The target is a secreted protein/lipoprotein from Streptomyces.

Target sequence: MSQKVLVRKTYEAMWAEQMKAYRKANPAGTQLKQYAVLNALSLFEADLAHMRKHGTVIRGTLGHESTVTALNMVAKPPSATVSDCADLSKWTTIKVKTGAVIPLPKGQPLRYRATATAERWEGRWVITTYKTHGEQAC

Starting minibinder: MKRARLIKKLRVIKKKLKKYKNVSEKIKKKTLKLLREAGAIFEELSDEDKELVREVFMDYFKQ

Backbone model:
């Protein structure tokens, strides 16, 4: 299996775990920390904490069209870049207490660019940074 | 937390993780808190400090 395929599978596995966390606004009981580390983990955990403070959870899915755009196996550690067109069309935020739907912020495109970096740590890939480019529709 | 103090605390945690096969739950929670803080500023860190943070993360997950 190629390194690009392994990186993309890692990115997809991370999002599978983060979506489990979004459904309950909490990473407890997920394997998120096996796939997201450093900046990426900090970002996702802060987002979940914000949701807990505001009493919101996510229903539905986040769409992904991801590509590995760079791979550097001579870097120390080996690294890669992922570009993703994330899709909010089936994503719903709800208030836990009332079930009320919270609309997307004004100006939020339904499809937006996100980027991530990955590094190969002790024989496995992990996602080290994640950034949304929220004003950049795709 | 100030960067220099965060790095000093991570060096202390690294020593504990290497010295003890199994650290206490209190130490595990403190370690994760420090790693979250380091993650938020990771791209600003020196290469040496980045490597320290990577090593602590790796050791933490082996606990």

All structures and binding effects described here were computed, not measured.

## Step 1: Leu32Pro

Leu32Pro, in the binder's second helix, was predicted to impair binding severely. Leu32 had rested against the target's Lys33, whereas the variant could not be placed reliably. Proline lacks the backbone hydrogen that helices depend on, so it may have distorted this one. The starting design remained the incumbent, the best so far.

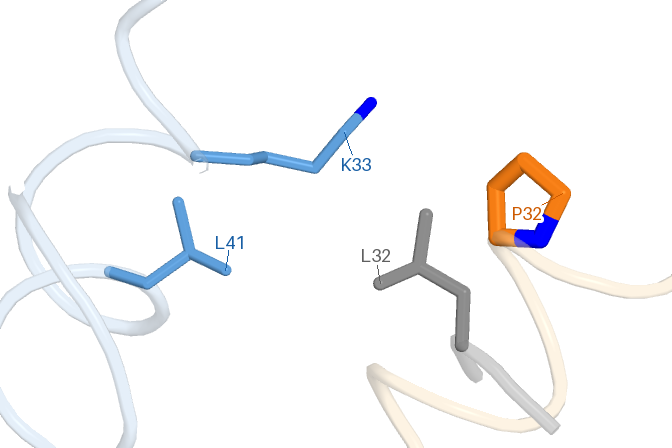
Leu32Pro overlaid on the earlier pose near target Lys33 and Leu41, with the old side chain gray, the new one orange and target residues blue. Each close-up shows one of several predicted models, with close polar atoms joined by dashes; the text counts only contacts that most of the models share.

## Step 2: Phe61Gln

In the third helix, Phe61Gln was predicted to improve binding greatly. Phenylalanine had only leaned on target Lys33, but glutamine hydrogen-bonded to that residue's backbone and to target Arg124. The binder's Tyr60 also settled against Lys33. An amide can both donate and accept hydrogen bonds, which probably suited this polar spot better than a ring. The variant became the incumbent.

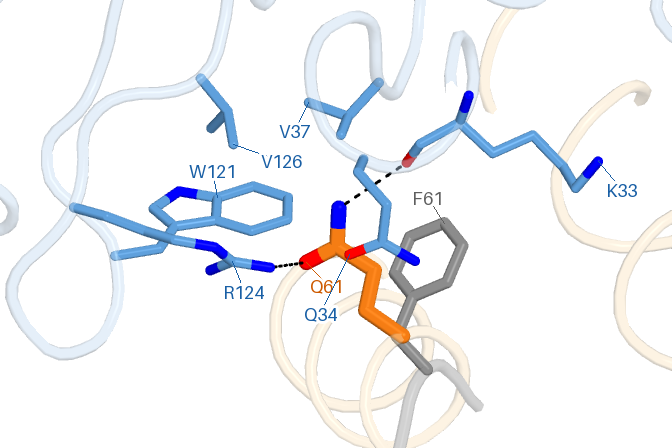
Phe61Gln with target Lys33, Gln34, Val37 and Arg124.

## Step 3: Phe57Val

Predicted binding was badly impaired by Phe57Val, also in the third helix. The ring had spanned a hydrophobic patch of target Val37, Leu38, Leu41 and Trp121. With valine no convincing complex emerged, perhaps because it filled too little of that space.

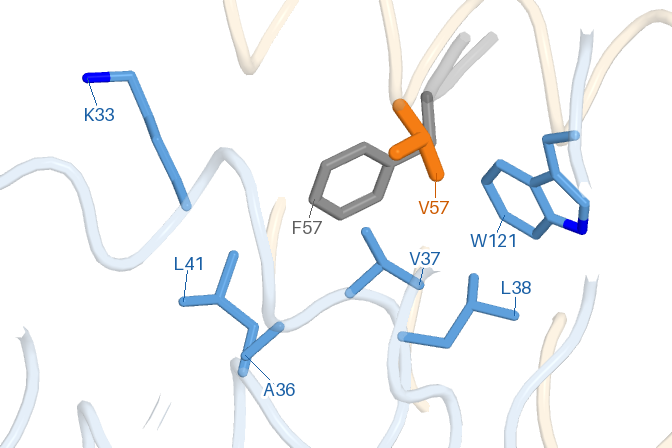
Phe57Val beside target Val37, Leu38, Leu41 and Trp121.

## Step 4: Lys16Ile, Lys29Ala, Met58Ile

Together, Lys16Ile, Lys29Ala and Met58Ile, one in each helix, were predicted to improve binding. Positions 16 and 29 had no lasting contact with the target before or after, and Ile58 lay against target Trp121 and Glu122 as methionine had.

Elsewhere, binder Gln61 traded its hydrogen bond to target Arg124 for bonds with Gln34. Binder Ala40 lost a backbone hydrogen bond to target Ser42, and binder Phe57 lost touch with target Leu41. No single change could be credited, and all three passed into the new incumbent.

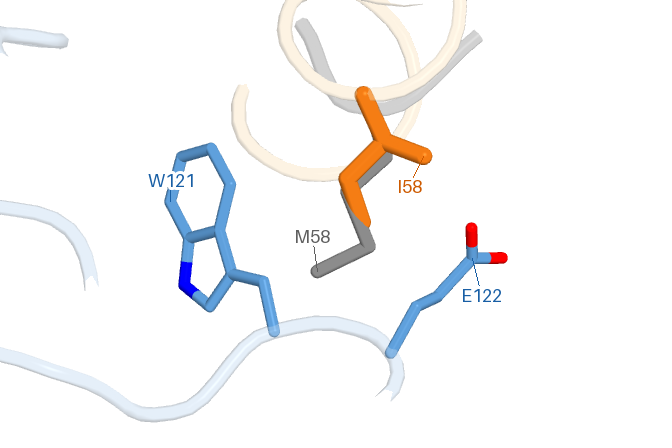
Met58Ile next to target Trp121 and Glu122.

## Step 5: Gly39Leu, Glu43Tyr, Ile58Phe

The combination of Gly39Leu, Glu43Tyr and Ile58Phe sharply impaired predicted binding. In the second helix, Gly39 had formed a backbone-to-backbone hydrogen bond with target Asn39, and Glu43 had grazed target Thr129. Ile58 had met target Trp121 and Glu122. The variant had no dependable placement. Crowding was a plausible cause, since every new side chain was larger.

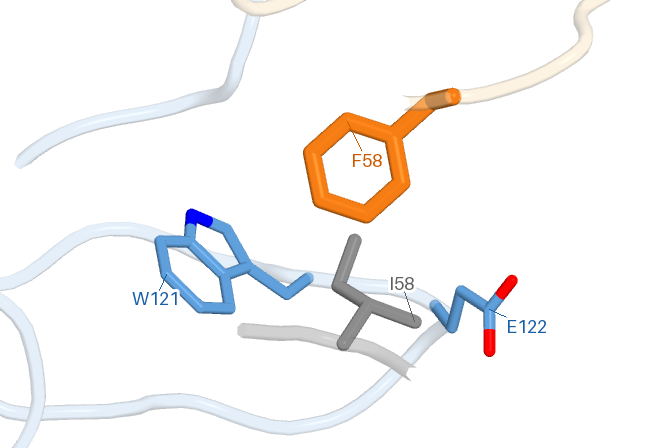
Ile58Phe overlaid on the earlier pose by target Trp121 and Glu122.

## Step 6: Phe57Asp, Tyr60Arg, Lys62Arg

Three third-helix changes, Phe57Asp, Tyr60Arg and Lys62Arg, were predicted to impair binding heavily. In the incumbent, Phe57 covered the hydrophobic patch, Tyr60 lay along target Lys33, and Lys62 made a salt bridge with target Glu122. No trustworthy arrangement was found for the variant. Putting a negative charge on the patch was the likeliest problem, though it was not tested alone.

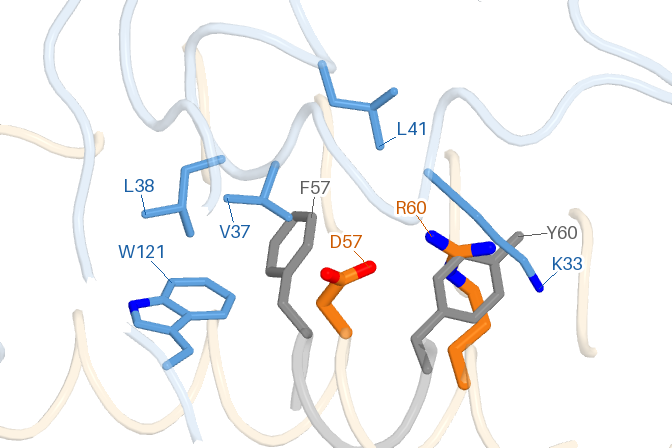
Phe57Asp and Tyr60Arg overlaid on the earlier pose with target Lys33, Val37, Leu38 and Trp121.

## Step 7: Gly39Thr

By itself, Gly39Thr was predicted to impair binding drastically. Glycine had brought the binder's backbone within hydrogen-bonding reach of target Asn39, while threonine left the binding geometry uncertain. Such a close approach probably left little room for a branched side chain.

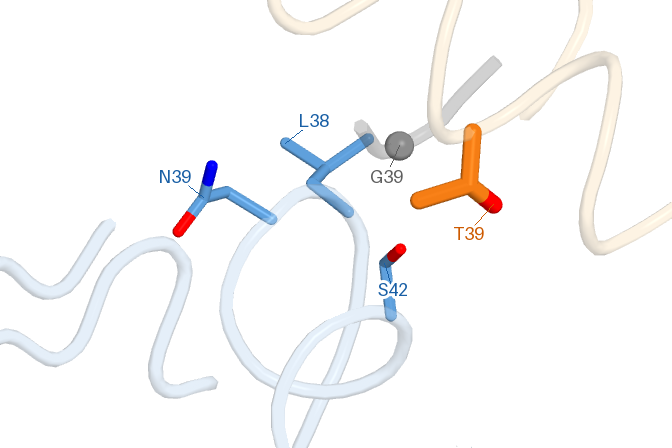
Gly39Thr overlaid on the earlier pose near target Leu38, Asn39 and Ser42.

## Step 8: Gly39His, Arg54Lys, Gln61Leu

A large impairment of binding was predicted for Gly39His, Arg54Lys and Gln61Leu. Arg54, in the third helix, had lain against target Pro77 and Trp121 while forming a salt bridge with Glu119. Lysine kept the charge but not the flat tip, leucine could not make Gln61's side-chain hydrogen bonds, and histidine added bulk opposite target Asn39. Any of these might explain why no clear complex formed.

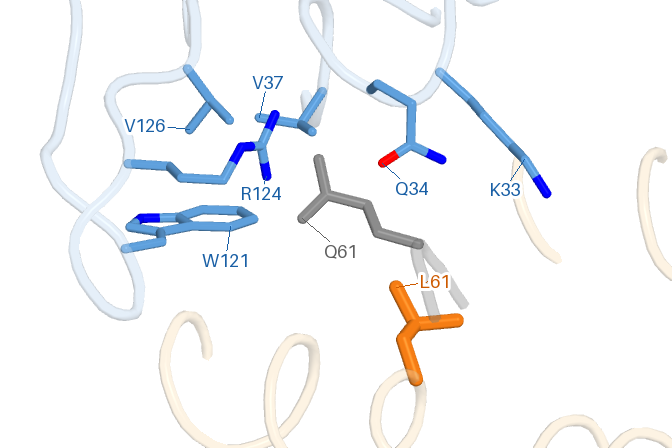
Gln61Leu overlaid on the earlier pose with target Lys33, Gln34 and Val37.

## Step 9: Phe42Val

Phe42Val, in the second helix, was predicted to impair binding, though less than the earlier setbacks. Phenylalanine had pressed on target Leu38, and valine touched Asn39 instead. Binder Phe57 regained target Leu41, but binder Gln61 lost its bond to the backbone of target Gln34. Giving up a hydrophobic partner for a polar one likely accounted for the decline.

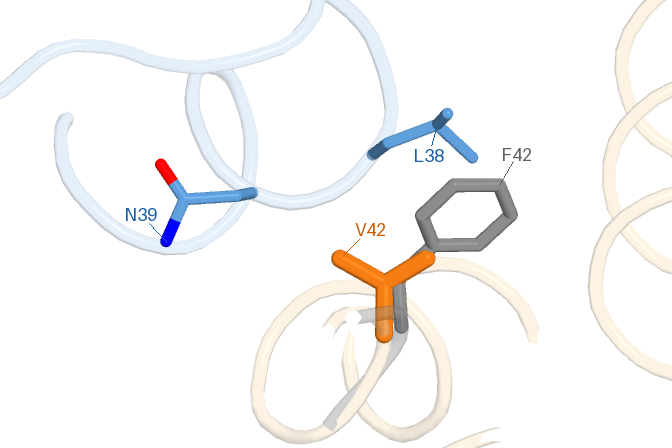
Phe42Val beside target Leu38 and Asn39.

## Step 10: Tyr20Asp

Tyr20Asp left predicted binding essentially unchanged. Neither residue at this first-helix position engaged the target steadily. Binder Leu32 picked up target Lys33, binder Phe57 exchanged target Leu38 for Leu41, and the bond from binder Gln61 to the target's Gln34 backbone disappeared. These shifts apparently mattered little or offset one another, and the incumbent kept Tyr20.

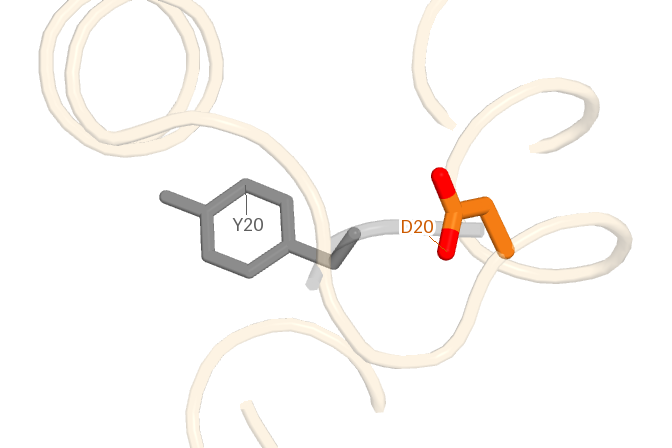
Tyr20Asp with the old binder overlaid on the new pose and no target residue close enough to draw.

## Step 11: Arg36Asp, Ala40Pro, Phe57Val

With Arg36Asp, Ala40Pro and Phe57Val, binding was predicted to be strongly impaired. Arg36, in the second helix, had made a salt bridge with target Glu45 and a backbone hydrogen bond to Ser42. Aspartate lost both and put a like charge near Glu45. Pro40 only brushed target Asn39 and Ser42, while Val57 still reached Val37, Leu38 and Trp121.

Binder Glu43 and Val53 gained contact with target Thr129 and Leu38, respectively, but Tyr60 left target Lys33 and Gln61 lost its bonds to target Gln34. Repulsion, helix strain and thinner packing may all have contributed.

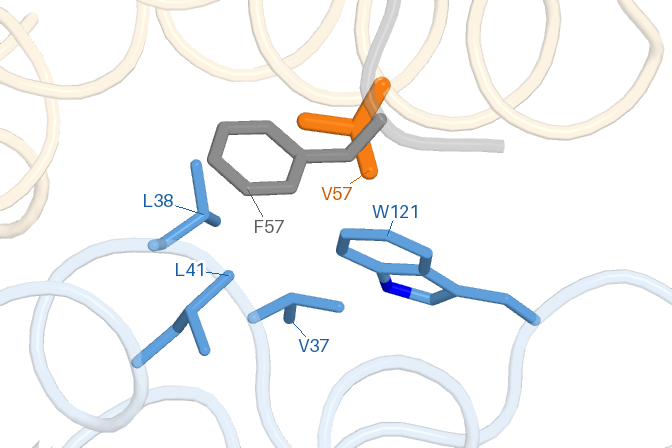
Phe57Val among target Val37, Leu38, Leu41 and Trp121.

## Step 12: Arg54Asp

The single change Arg54Asp was predicted to impair binding profoundly. Arginine had stretched along target Pro77 and Trp121 and paired with Glu119, whereas the variant found no well-defined position. Aspartate is short and negative, so it probably sacrificed the packing and turned attraction into repulsion.

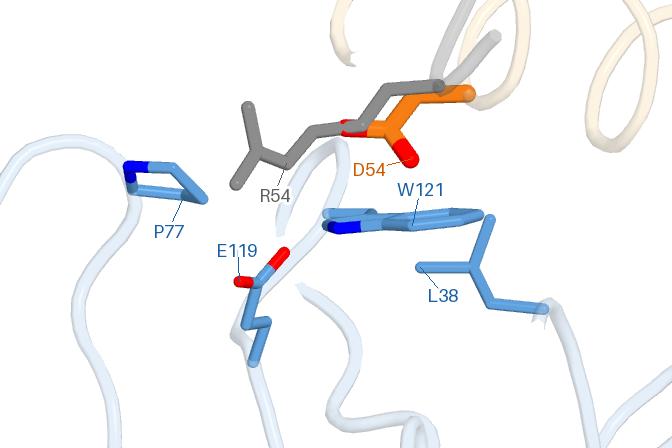
Arg54Asp overlaid on the earlier pose near target Pro77, Glu119 and Trp121.

## Step 13: Phe42Asp, Phe57Ile, Tyr60Glu

Phe42Asp, Phe57Ile and Tyr60Glu greatly impaired predicted binding. Asp42 and Glu60 no longer held target Leu38 and Lys33, although Ile57 kept phenylalanine's partners. Also gone were Arg36's packing on target Glu45, Arg54's salt bridge to target Glu119 and Gln61's bond to the target's Gln34 backbone. Removing three aromatic rings seemed to loosen the whole interface.

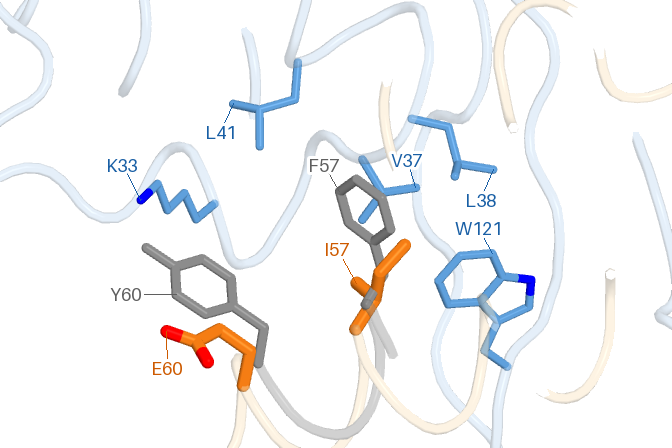
Phe57Ile and Tyr60Glu with target Lys33, Val37, Leu38 and Trp121.

## Step 14: Arg36Tyr, Phe42Met, Arg54Trp

The prediction for Arg36Tyr, Phe42Met and Arg54Trp was severely impaired binding. Neither new ring could replace the arginines' salt bridges to target Glu45 and Glu119, and methionine substituted a flexible chain for the ring on target Leu38. The lost charges may be why the variant could not be positioned with confidence.

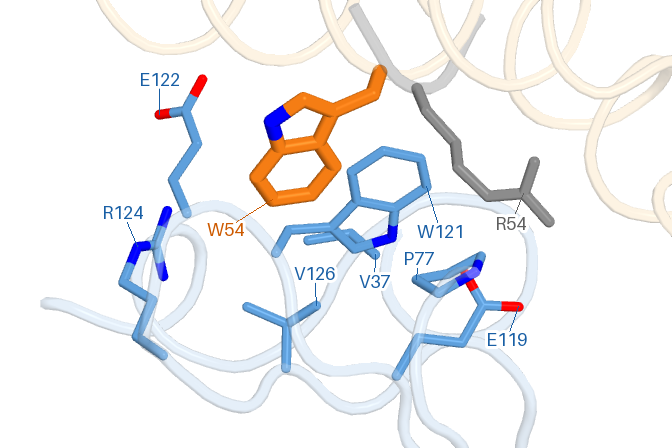
Arg54Trp beside target Pro77, Glu119 and Trp121.

## Step 15: Arg54Phe, Phe57Ile, Gln61Asp

Combining Arg54Phe, Phe57Ile and Gln61Asp was predicted to impair binding by a wide margin. The changes removed the charge facing target Glu119, the ring on the hydrophobic patch and the amide bonded to the target's backbone. No reliable complex remained to show which loss mattered most.

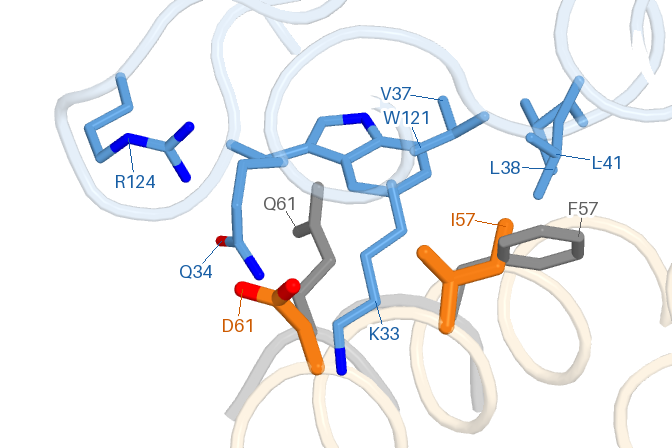
Gln61Asp and Phe57Ile overlaid on the earlier pose with target Lys33, Gln34, Val37 and Trp121.

## Step 16: Gln61Tyr

Gln61Tyr was predicted to impair binding sharply. Tyrosine still hydrogen-bonded to the backbone of target Lys33 and lay against Lys33, Val37 and Arg124. However, the bonds to target Gln34 vanished, and binder Tyr60 came off Lys33. Since phenylalanine had also fared poorly here, a bulky ring probably fitted less well than a slim amide.

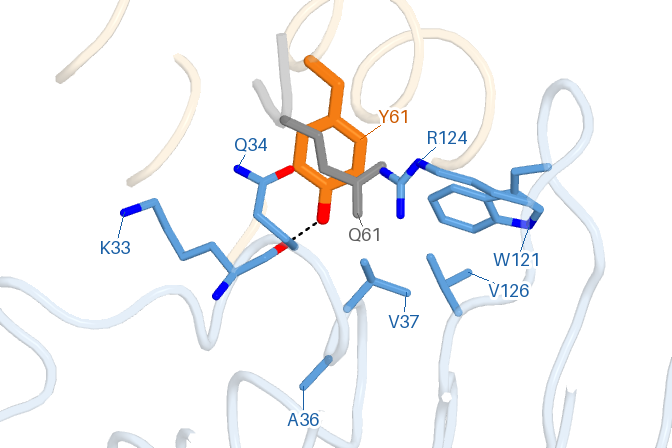
Gln61Tyr with target Lys33, Gln34, Val37 and Arg124.

## The final design

The best design was the incumbent from step 4, carrying Lys16Ile, Lys29Ala, Met58Ile and Phe61Gln. It was predicted to bind far better than the start, with a confidently modelled interface.

Final sequence: MKRARLIKKLRVIKKILKKYKNVSEKIKAKTLKLLREAGAIFEELSDEDKELVREVFIDYQKQ

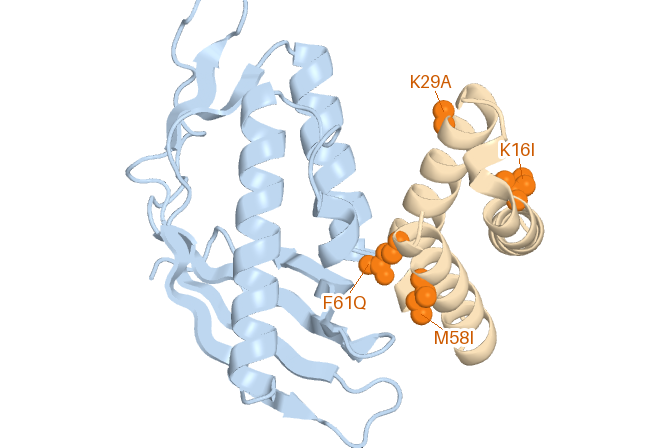
The final complex, with the target pale blue, the binder pale orange and the changed side chains as orange spheres.

## What this target wants

The predictions favored a hydrophobic center ringed by polar contacts, all supplied by the binder's second and third helices. Single changes gave the clearest support for glutamine at 61 against the backbone of target Lys33 and Gln34, phenylalanine at 57 over target Val37, Leu38 and Trp121, and another phenylalanine at 42 on Leu38. They also favored glycine at 39 beside target Asn39, and a long, positive arginine at 54 reaching target Glu119.

The other interface positions were changed only in groups, so their preferences were less certain. Binder Arg36 and Lys62 paired with target Glu45 and Glu122, while binder Ile58 and Tyr60 packed against target Trp121 and Lys33.

The predictions argued against proline in the second helix, added bulk at 39, smaller side chains at 42 and 57, aromatic rings at 61, and negative charges facing the target's glutamates or its hydrophobic patch.